Q: What is the starting design, and how does it sit on its target?

A: It is an 84-residue minibinder against a rhodanese domain-containing protein from Alphaproteobacteria, possibly one domain of that protein. Every structure and outcome here is a computed prediction, with no binding measurements behind it.

Target: MRPLLLALALTIATPAFAQANPQIDYPAFEALAARVAPQRAARLLAFDAFKAEAARPGALLLDARSKDAFARGHIKGAVNLPLTDFTADSLAAVIGPDTNRPILIYCNNNFSNDQSPVPVKAAALALNIQTFINLVGYGYPNVRELADVVDFNDPKVEWVTG

Starting binder: SDDIEFKLWERNGILYLALNADDDDEYDEALDMIEDVVDAIEEEGIDVDVFIAAIDFDGYLDQFKAIRDGDKFNLRKLDFKDDF

Predicted starting complex, target first:
């Protein structure tokens, strides 16, 4: 009678995974950013056109920088809602009932000054990128972005301090 | 006051009020209008569960939210620093 050989099975333990947070959708963000990129490219405005469109009745000149940066200086006529405060409700309250309202955006990287309140950020991380993507993602497609780099000491800018 | 520019609208069961204020007196009137809307919702039994208001004070935005709690709405100023 041959003894039954017990085979030693080597089990490889698989690593445990944390469950993904269903309130965070990274693949949907990637798709949104890719969809927005050609829209943004068609919506870049030189400074004079940007100012003219921002001054039209019904337009919103939106400054998504911090409240502190806004108070230290901003373009006249801008309304401040920091990007970190964007929710469906906060955007609806500032934009109003017309989801096609023209919205004009600028950020630190539109200024050559590179000092408070507009220190230059890394180009891939400029606030305009995030703001544009967020606005479209919340259902506000009619966004125009300042393309130029300007000096806030130029009288054309109409820089104001709080 | 009748002098304050405002918009009032409803979307997806939420009532919105956006006001413009040019000085401190108009800002105080805007606050009174927000409270008057909350009172009207409560007194007239308006069928909304959420009311959101914003005051644009020369580009400085203050926001307020009221959520139904029984027969009352609890109105609060939104400070996202405190809400995060």
């Amino acid at each position: 009678m041959r003894p039954l050989l017990l085979a030693l099975a080597l089990t490889i333990a698989t690593p445990a995974f944390a469950q993904a947070n269903p309130q965070i959708d990274y693949p949907a963000f990637e798709a949104l950013a890719a969809r927005v990129a050609p829209q943004r490219a068609a919506r870049l405005l030189a400074f004079d056109a940007f100012k003219a469109e921002a001054a039209r009745p019904g337009a919103l000149l939106l400054d998504a920088r911090s409240k502190d940066a806004f108070a230290r200086g901003h373009i006249k006529g801008a309304v401040n809602l920091p990007l970190t405060d964007f929710t469906a409700d906060s955007l609806a309250a500032v934009i109003g009932p017309d989801t096609n309202r023209p919205i004009l955006i600028y950020c630190n990287n539109n200024f050559s000054n590179d000092q408070s309140p507009v220190p230059v950020k890394a180009a891939a991380l400029a606030l305009n990128i995030q703001t544009f993507i967020n606005l479209v993602g919340y259902g506000y497609p009619n966004v125009r972005e300042l393309a130029d780099v300007v000096d806030f000491n130029d009288p054309k800018v109409e820089w104001v301090t709080g | 006051s009748d002098d304050i520019e405002f918009k009032l609208w409803e979307r997806n069961g939420i009532l919105y009020l956006a006001l413009n204020a040019d000085d401190d007196d108009e800002y105080d009137e805007a606050l009174d209008m927000i409270e008057d809307v909350v009172d009207a919702i409560e007194e007239e039994g308006i069928d909304v569960d959420v009311f959101i208001a914003a005051i644009d004070f020369d580009g400085y935005l203050d926001q307020f939210k009221a959520i139904r709690d029984g027969d009352k709405f609890n109105l609060r100023k939104l400070d996202f620093k405190d809400d995060f």

The binder lays four strands against the target. Its W9, Y16, I52, A54, L61 and Q63 touch the target's helical stretch from D89 to V94, with W9 reaching G96 and P97, and Y60 rests on target F70 and A71. Binder Y16 and K65 make polar contacts with target D89, and binder R11 hydrogen bonds to target Y140. In the binder's loops, G59 forms a backbone hydrogen bond with target N80, and F80 touches target D85.

Q: Could the first edit, R11→Y, give the binder a tighter predicted hold?

A: No, a far looser one is predicted. Arginine hydrogen bonds to target Y140, while the tyrosine variant has no reliable placement. A rigid ring may be a poor substitute for a long, flexible, charged donor.

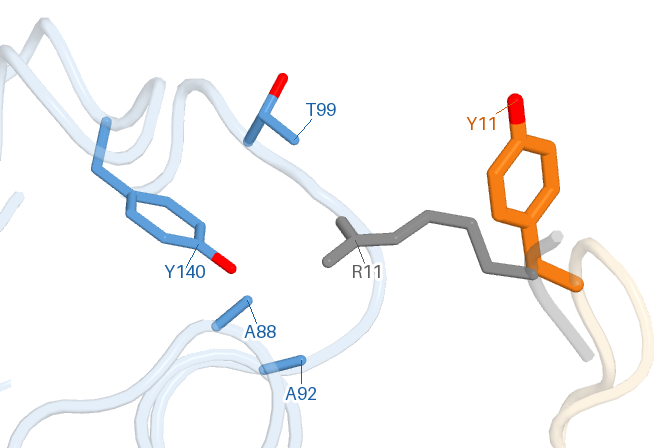
Binder R11→Y overlaid on the earlier pose near target A92 and Y140, with the old side chain gray, the new one orange and target residues blue. The close-ups each come from a single predicted structure, whose polar contacts are dashed; only those that persist from model to model count as bonds in the text.

Q: I'm tempted to drop W9→D with K65→Y. Would that mean missing a better predicted binder?

A: No, drop it; modelled binding declines steeply, and the docking becomes uncertain. The pair removes a ring from target A93, G96 and P97 and a salt bridge with target D89. Either loss could be responsible.

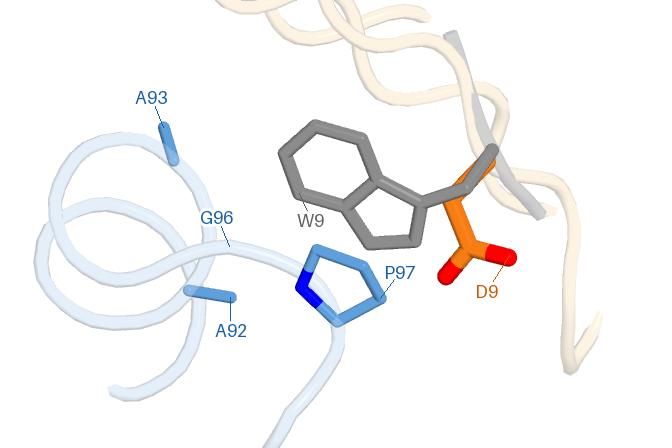
Binder W9→D overlaid on the earlier pose near target A93, G96 and P97.

Q: Rate L61→I with Q63→F as positive, negative or null for predicted affinity.

A: Positive, most likely, and this becomes the current lead. Isoleucine keeps target V94 and trades L81 for V79. Where glutamine touched only target S90, phenylalanine also covers L81, A93 and V94, and binder Y60 gains target K67 and G162. Fuller coverage of a hydrophobic patch probably helps, though the two edits share the credit.

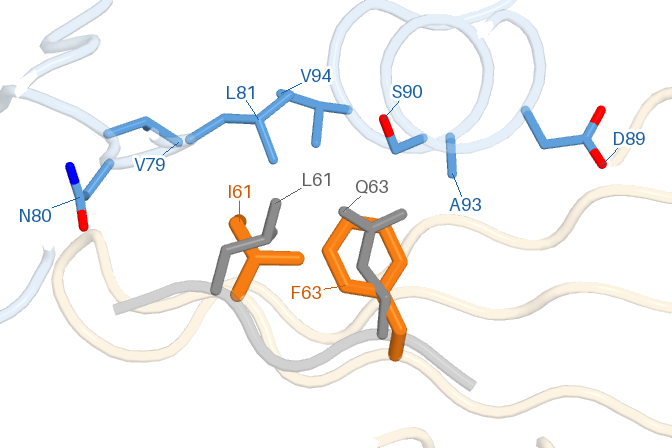
Binder L61→I and Q63→F with target V79, L81, S90, A93 and V94.

Q: Do A54→H, G59→K and F80→H make the binder stickier in the model?

A: No, it is predicted to be far less sticky, with no clear binding position. In the current lead, these residues meet target A93, N80 and the D85/S90 pair, respectively. Crowding at the alanine and glycine sites is plausible, but the effects can't be separated.

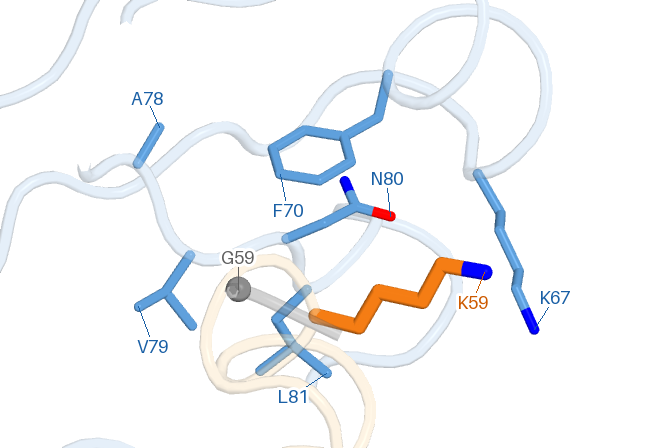
Binder G59→K overlaid on the earlier pose near target F70, V79 and N80.

Q: How would predicted binding shift with R11→V?

A: It would likely weaken. The hydrogen bond to target Y140 disappears, and valine finds no lasting contact, presumably being too short and nonpolar.

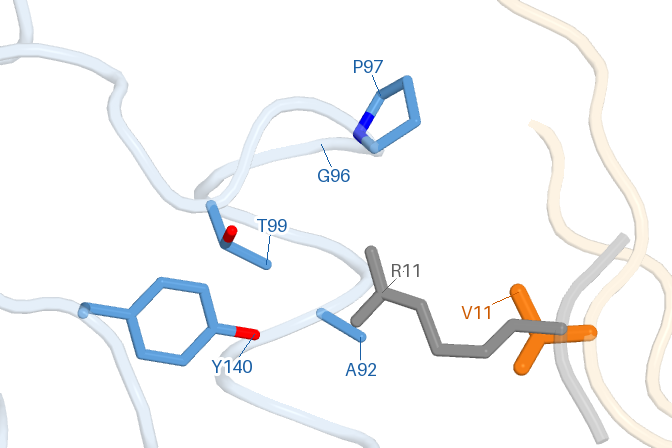
Binder R11→V near target P97, T99 and Y140.

Q: Could G59→D tighten the modelled hold?

A: No, the predicted hold is much looser and the pose unresolved. Glycine bonds to target N80 through its backbone, so adding a side chain may crowd that approach or disfavor the loop's shape.

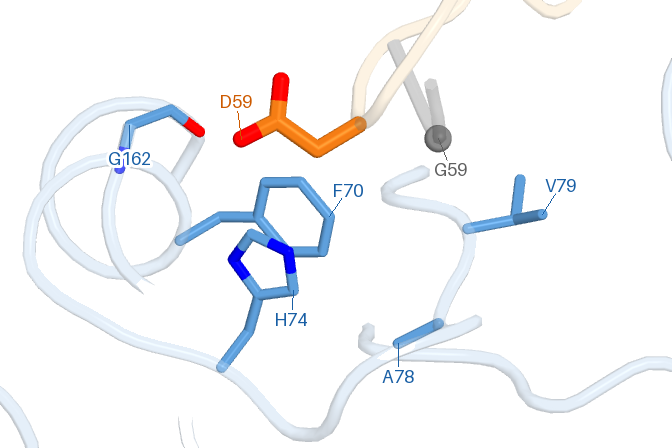
Binder G59→D overlaid on the earlier pose near target F70, H74 and V79.

Q: Would skipping W9→Y, A18→W and G59→M mean missing a better predicted binder?

A: No, computed binding falls sharply, leaving no trustworthy pose. Binder W9 lay on target G96 and P97, A18 grazed target A93, and G59 bonded to target N80. Losing the glycine might suffice, so this says little about the other two edits.

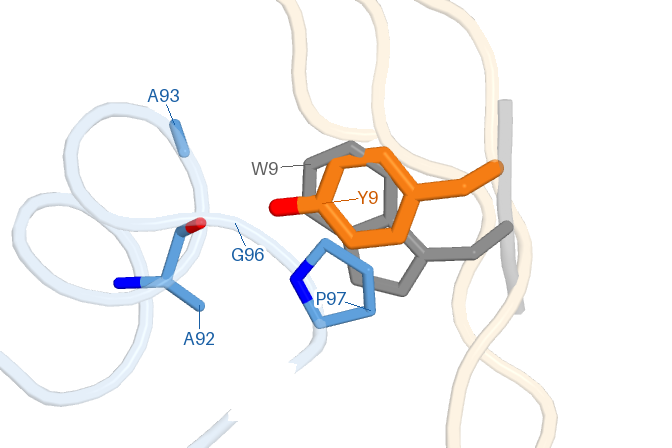
Binder W9→Y near target A93, G96 and P97.

Q: Rate G59→N with F80→W for predicted affinity.

A: Strongly negative, most likely. With no settled complex, neither the glycine's bond to target N80 nor the phenylalanine's contact with target D85 and S90 can be traced. The result fits a need for glycine, though tryptophan may contribute.

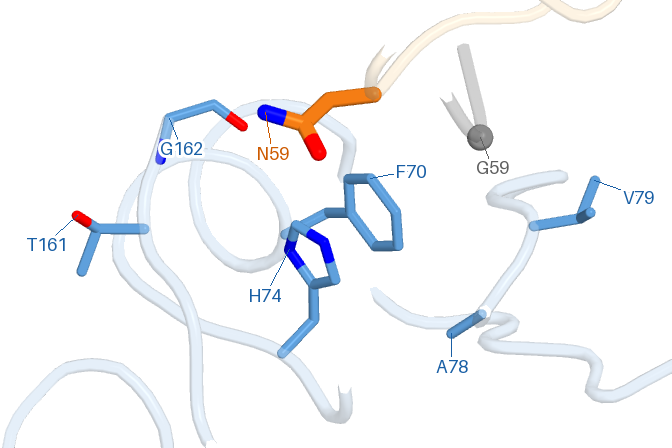
Binder G59→N overlaid on the earlier pose near target F70, H74 and V79.

Q: Does R11→Y make the current lead stickier in the model?

A: No, far less sticky by prediction, as on the starting design. Arginine's bond to target Y140 again gives way to an uncertain pose, so the edits at binder positions 61 and 63 don't rescue it.

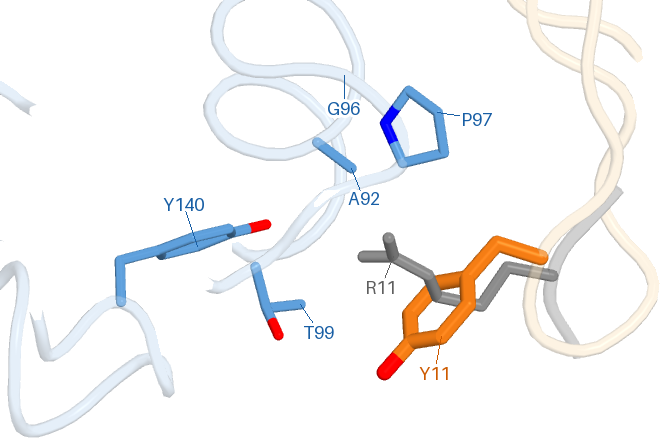
Binder R11→Y near target P97, T99 and Y140.

Q: How would modelled binding shift with I52→N?

A: It would likely weaken. Asparagine keeps isoleucine's contact with target D89 and adds a hydrogen bond to it, while binder K65 regains its salt bridge there. Those contacts don't explain the decline; perhaps isoleucine supports the strand better or costs less to bury.

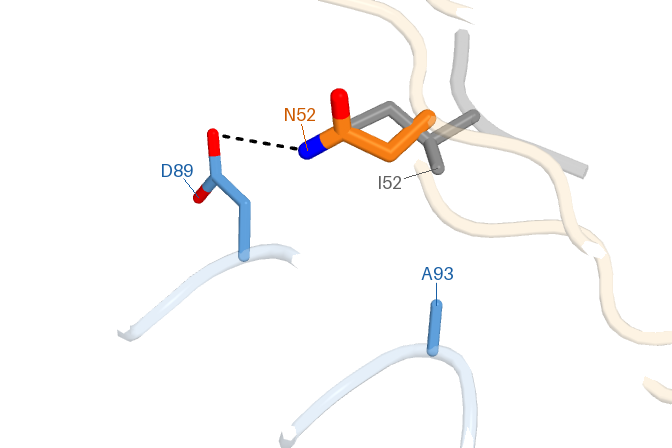
Binder I52→N beside target D89 and A93.

Q: Could W9→V, D56→Y and F80→I give a tighter predicted hold?

A: No, a far looser hold is expected, without a dependable pose. The edits remove rings from target G96/P97 and D85/S90, and add one where the binder only brushed target V79. No single cause can be picked out.

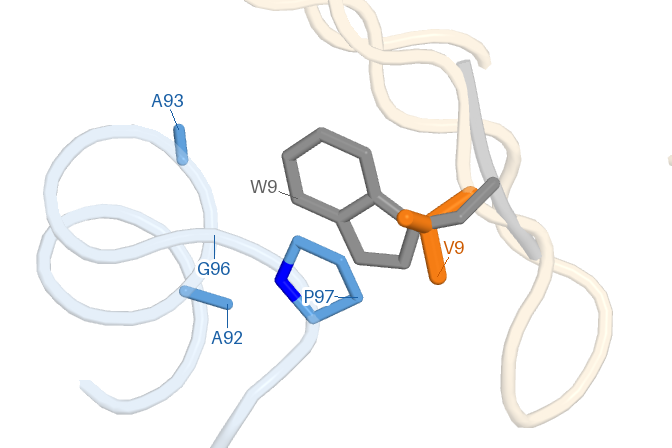
Binder W9→V overlaid on the earlier pose near target G96 and P97.

Q: I'm tempted to drop I14→M, Y60→T and F80→N. Would I miss a better predicted binder?

A: No, drop it; modelled binding declines. Methionine makes firmer contact with target D89, but threonine only skims the surface where tyrosine covered target K67, F70, A71 and G162 and bonded to the G162 backbone. Asparagine likewise just grazes target K67 and D85. Losing the two rings probably outweighs the gain.

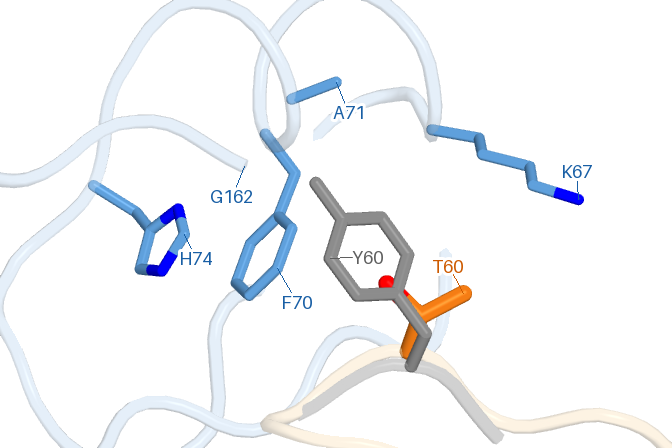
Binder Y60→T near target K67, F70, A71 and G162.

Q: Rate K7→E, F63→L and F80→Y for predicted affinity.

A: Null, most likely, so the current lead stays. Glutamate settles against target P97, which lysine only brushed. Leucine keeps just S90 of phenylalanine's target contacts, and tyrosine keeps target D85 but loses S90. Gains and losses may cancel, or each may be small.

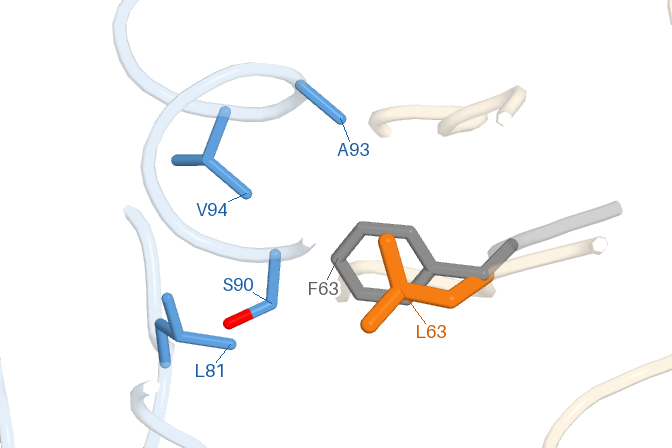
Binder F63→L near target L81, S90, A93 and V94.

Q: Does W9→F make the binder stickier in the model?

A: Yes, it is predicted to be stickier and becomes the current lead. Phenylalanine keeps target G96 and P97 and adds A92, while binder K7 gains target P97 and binder Y16 packs against target D89. The smaller ring seems to let this part of the sheet sit more snugly.

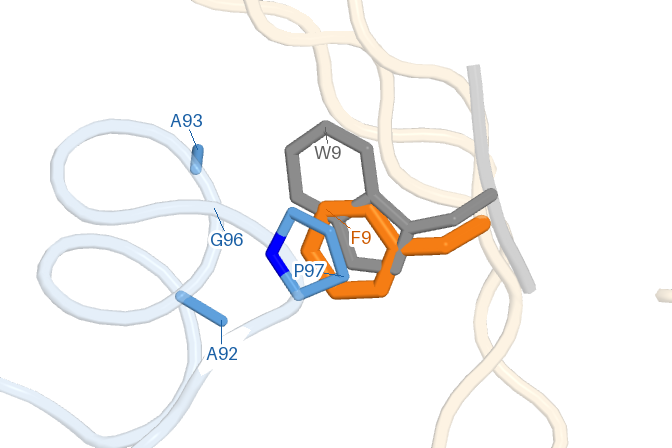
Binder W9→F with target A92, A93, G96 and P97.

Q: How would predicted binding shift with R11→Q?

A: It would likely weaken. Arginine now hydrogen bonds to both target Y140 and the P97 backbone. Glutamine only brushes them, and binder F9 loses target A92. Polarity alone seems insufficient without arginine's reach or charge.

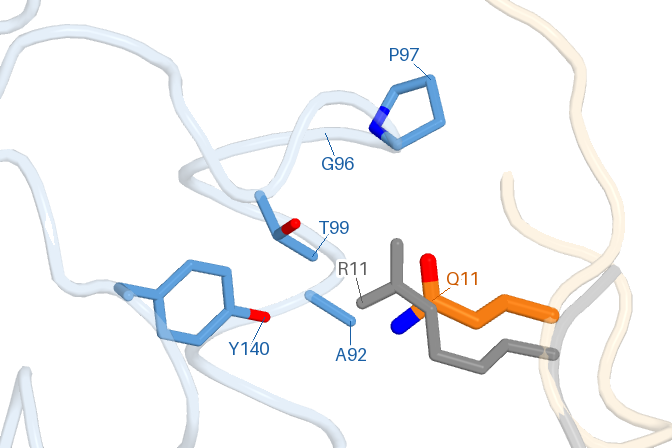
Binder R11→Q near target A92, P97 and Y140.

Q: Could Y16→N with F80→L tighten the modelled hold?

A: No, the predicted hold is far looser. Tyrosine bonded to target D89 and covered A92 and A93, whereas asparagine just grazes the alanines, and binder F9 loses target A92. Leucine preserves the contact with target D85, making the tyrosine's loss the likelier cause.

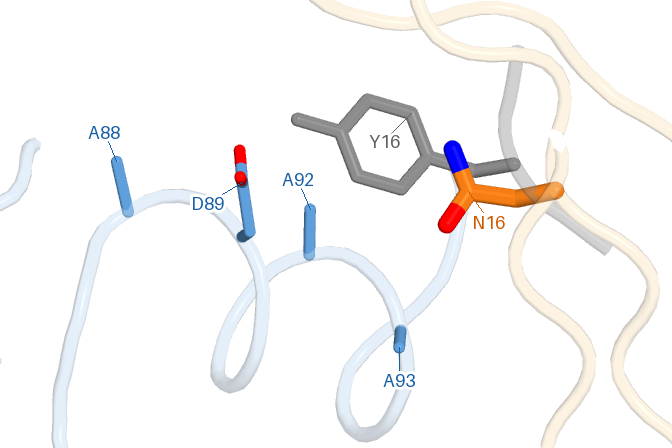
Binder Y16→N near target D89, A92 and A93.

Q: Would dropping A54→F mean missing a better predicted binder?

A: No, expected binding declines steeply and no convincing pose emerges. Alanine sits directly against target A93, probably leaving no room for a ring.

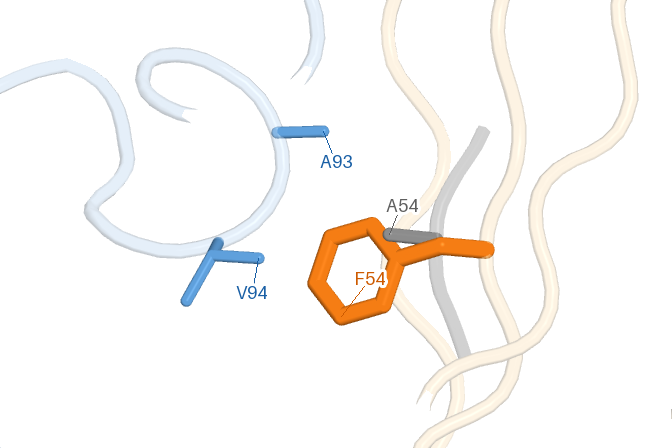
Binder A54→F near target A93 and V94.

Q: Rate A18→S, F51→L and F84→M for predicted affinity.

A: Positive, most likely, and it becomes the current lead. Serine turns a glancing contact with target A93 into a hydrogen bond to its backbone. Binder position 51 has no lasting target contact either way, and methionine newly brushes target D85 and T87. The serine is the most obvious explanation, but it isn't isolated.

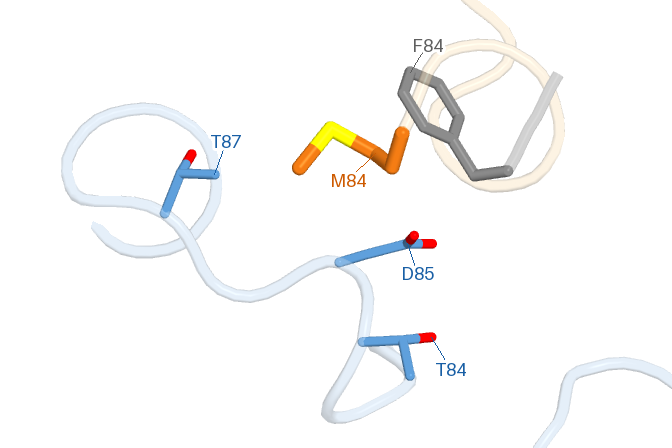
Binder F84→M near target T84, D85 and T87.

Q: Which design comes out best overall?

A: That last one, carrying W9→F, A18→S, F51→L, L61→I, Q63→F and F84→M. It is predicted to bind far better than the start, with a confidently modelled interface.

Final binder: SDDIEFKLFERNGILYLSLNADDDDEYDEALDMIEDVVDAIEEEGIDVDVLIAAIDFDGYIDFFKAIRDGDKFNLRKLDFKDDM

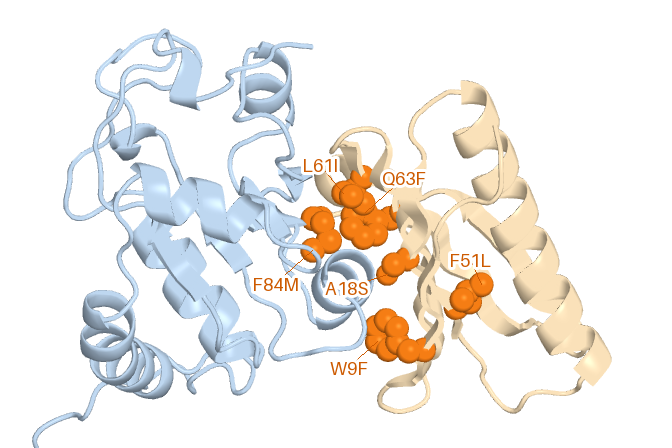
The final complex, with the target pale blue, the binder pale orange and the side chains that differ from the start as orange spheres.

Q: What does this target want from a binder?

A: The predictions favor a sheet fitted closely to the target's D89–P97 stretch. On the binder, that means phenylalanine at 9, tyrosine at 16 to bond with target D89, isoleucine at 52, and small residues facing target A93: alanine at 54 and probably serine at 18. Binder I61 and F63 cover the hydrophobic patch of target V79, L81 and V94, although leucine at 63 is tolerated in one combination, and binder Y60 covers target F70 and A71. Arginine at binder position 11 reaches target Y140 and P97, and glycine at 59 bonds to the target N80 backbone.

The predictions argue against replacing that arginine or glycine, adding bulk at 54, shrinking the tyrosines at 16 and 60, or trading the isoleucine at 52 for asparagine, even though it adds a hydrogen bond.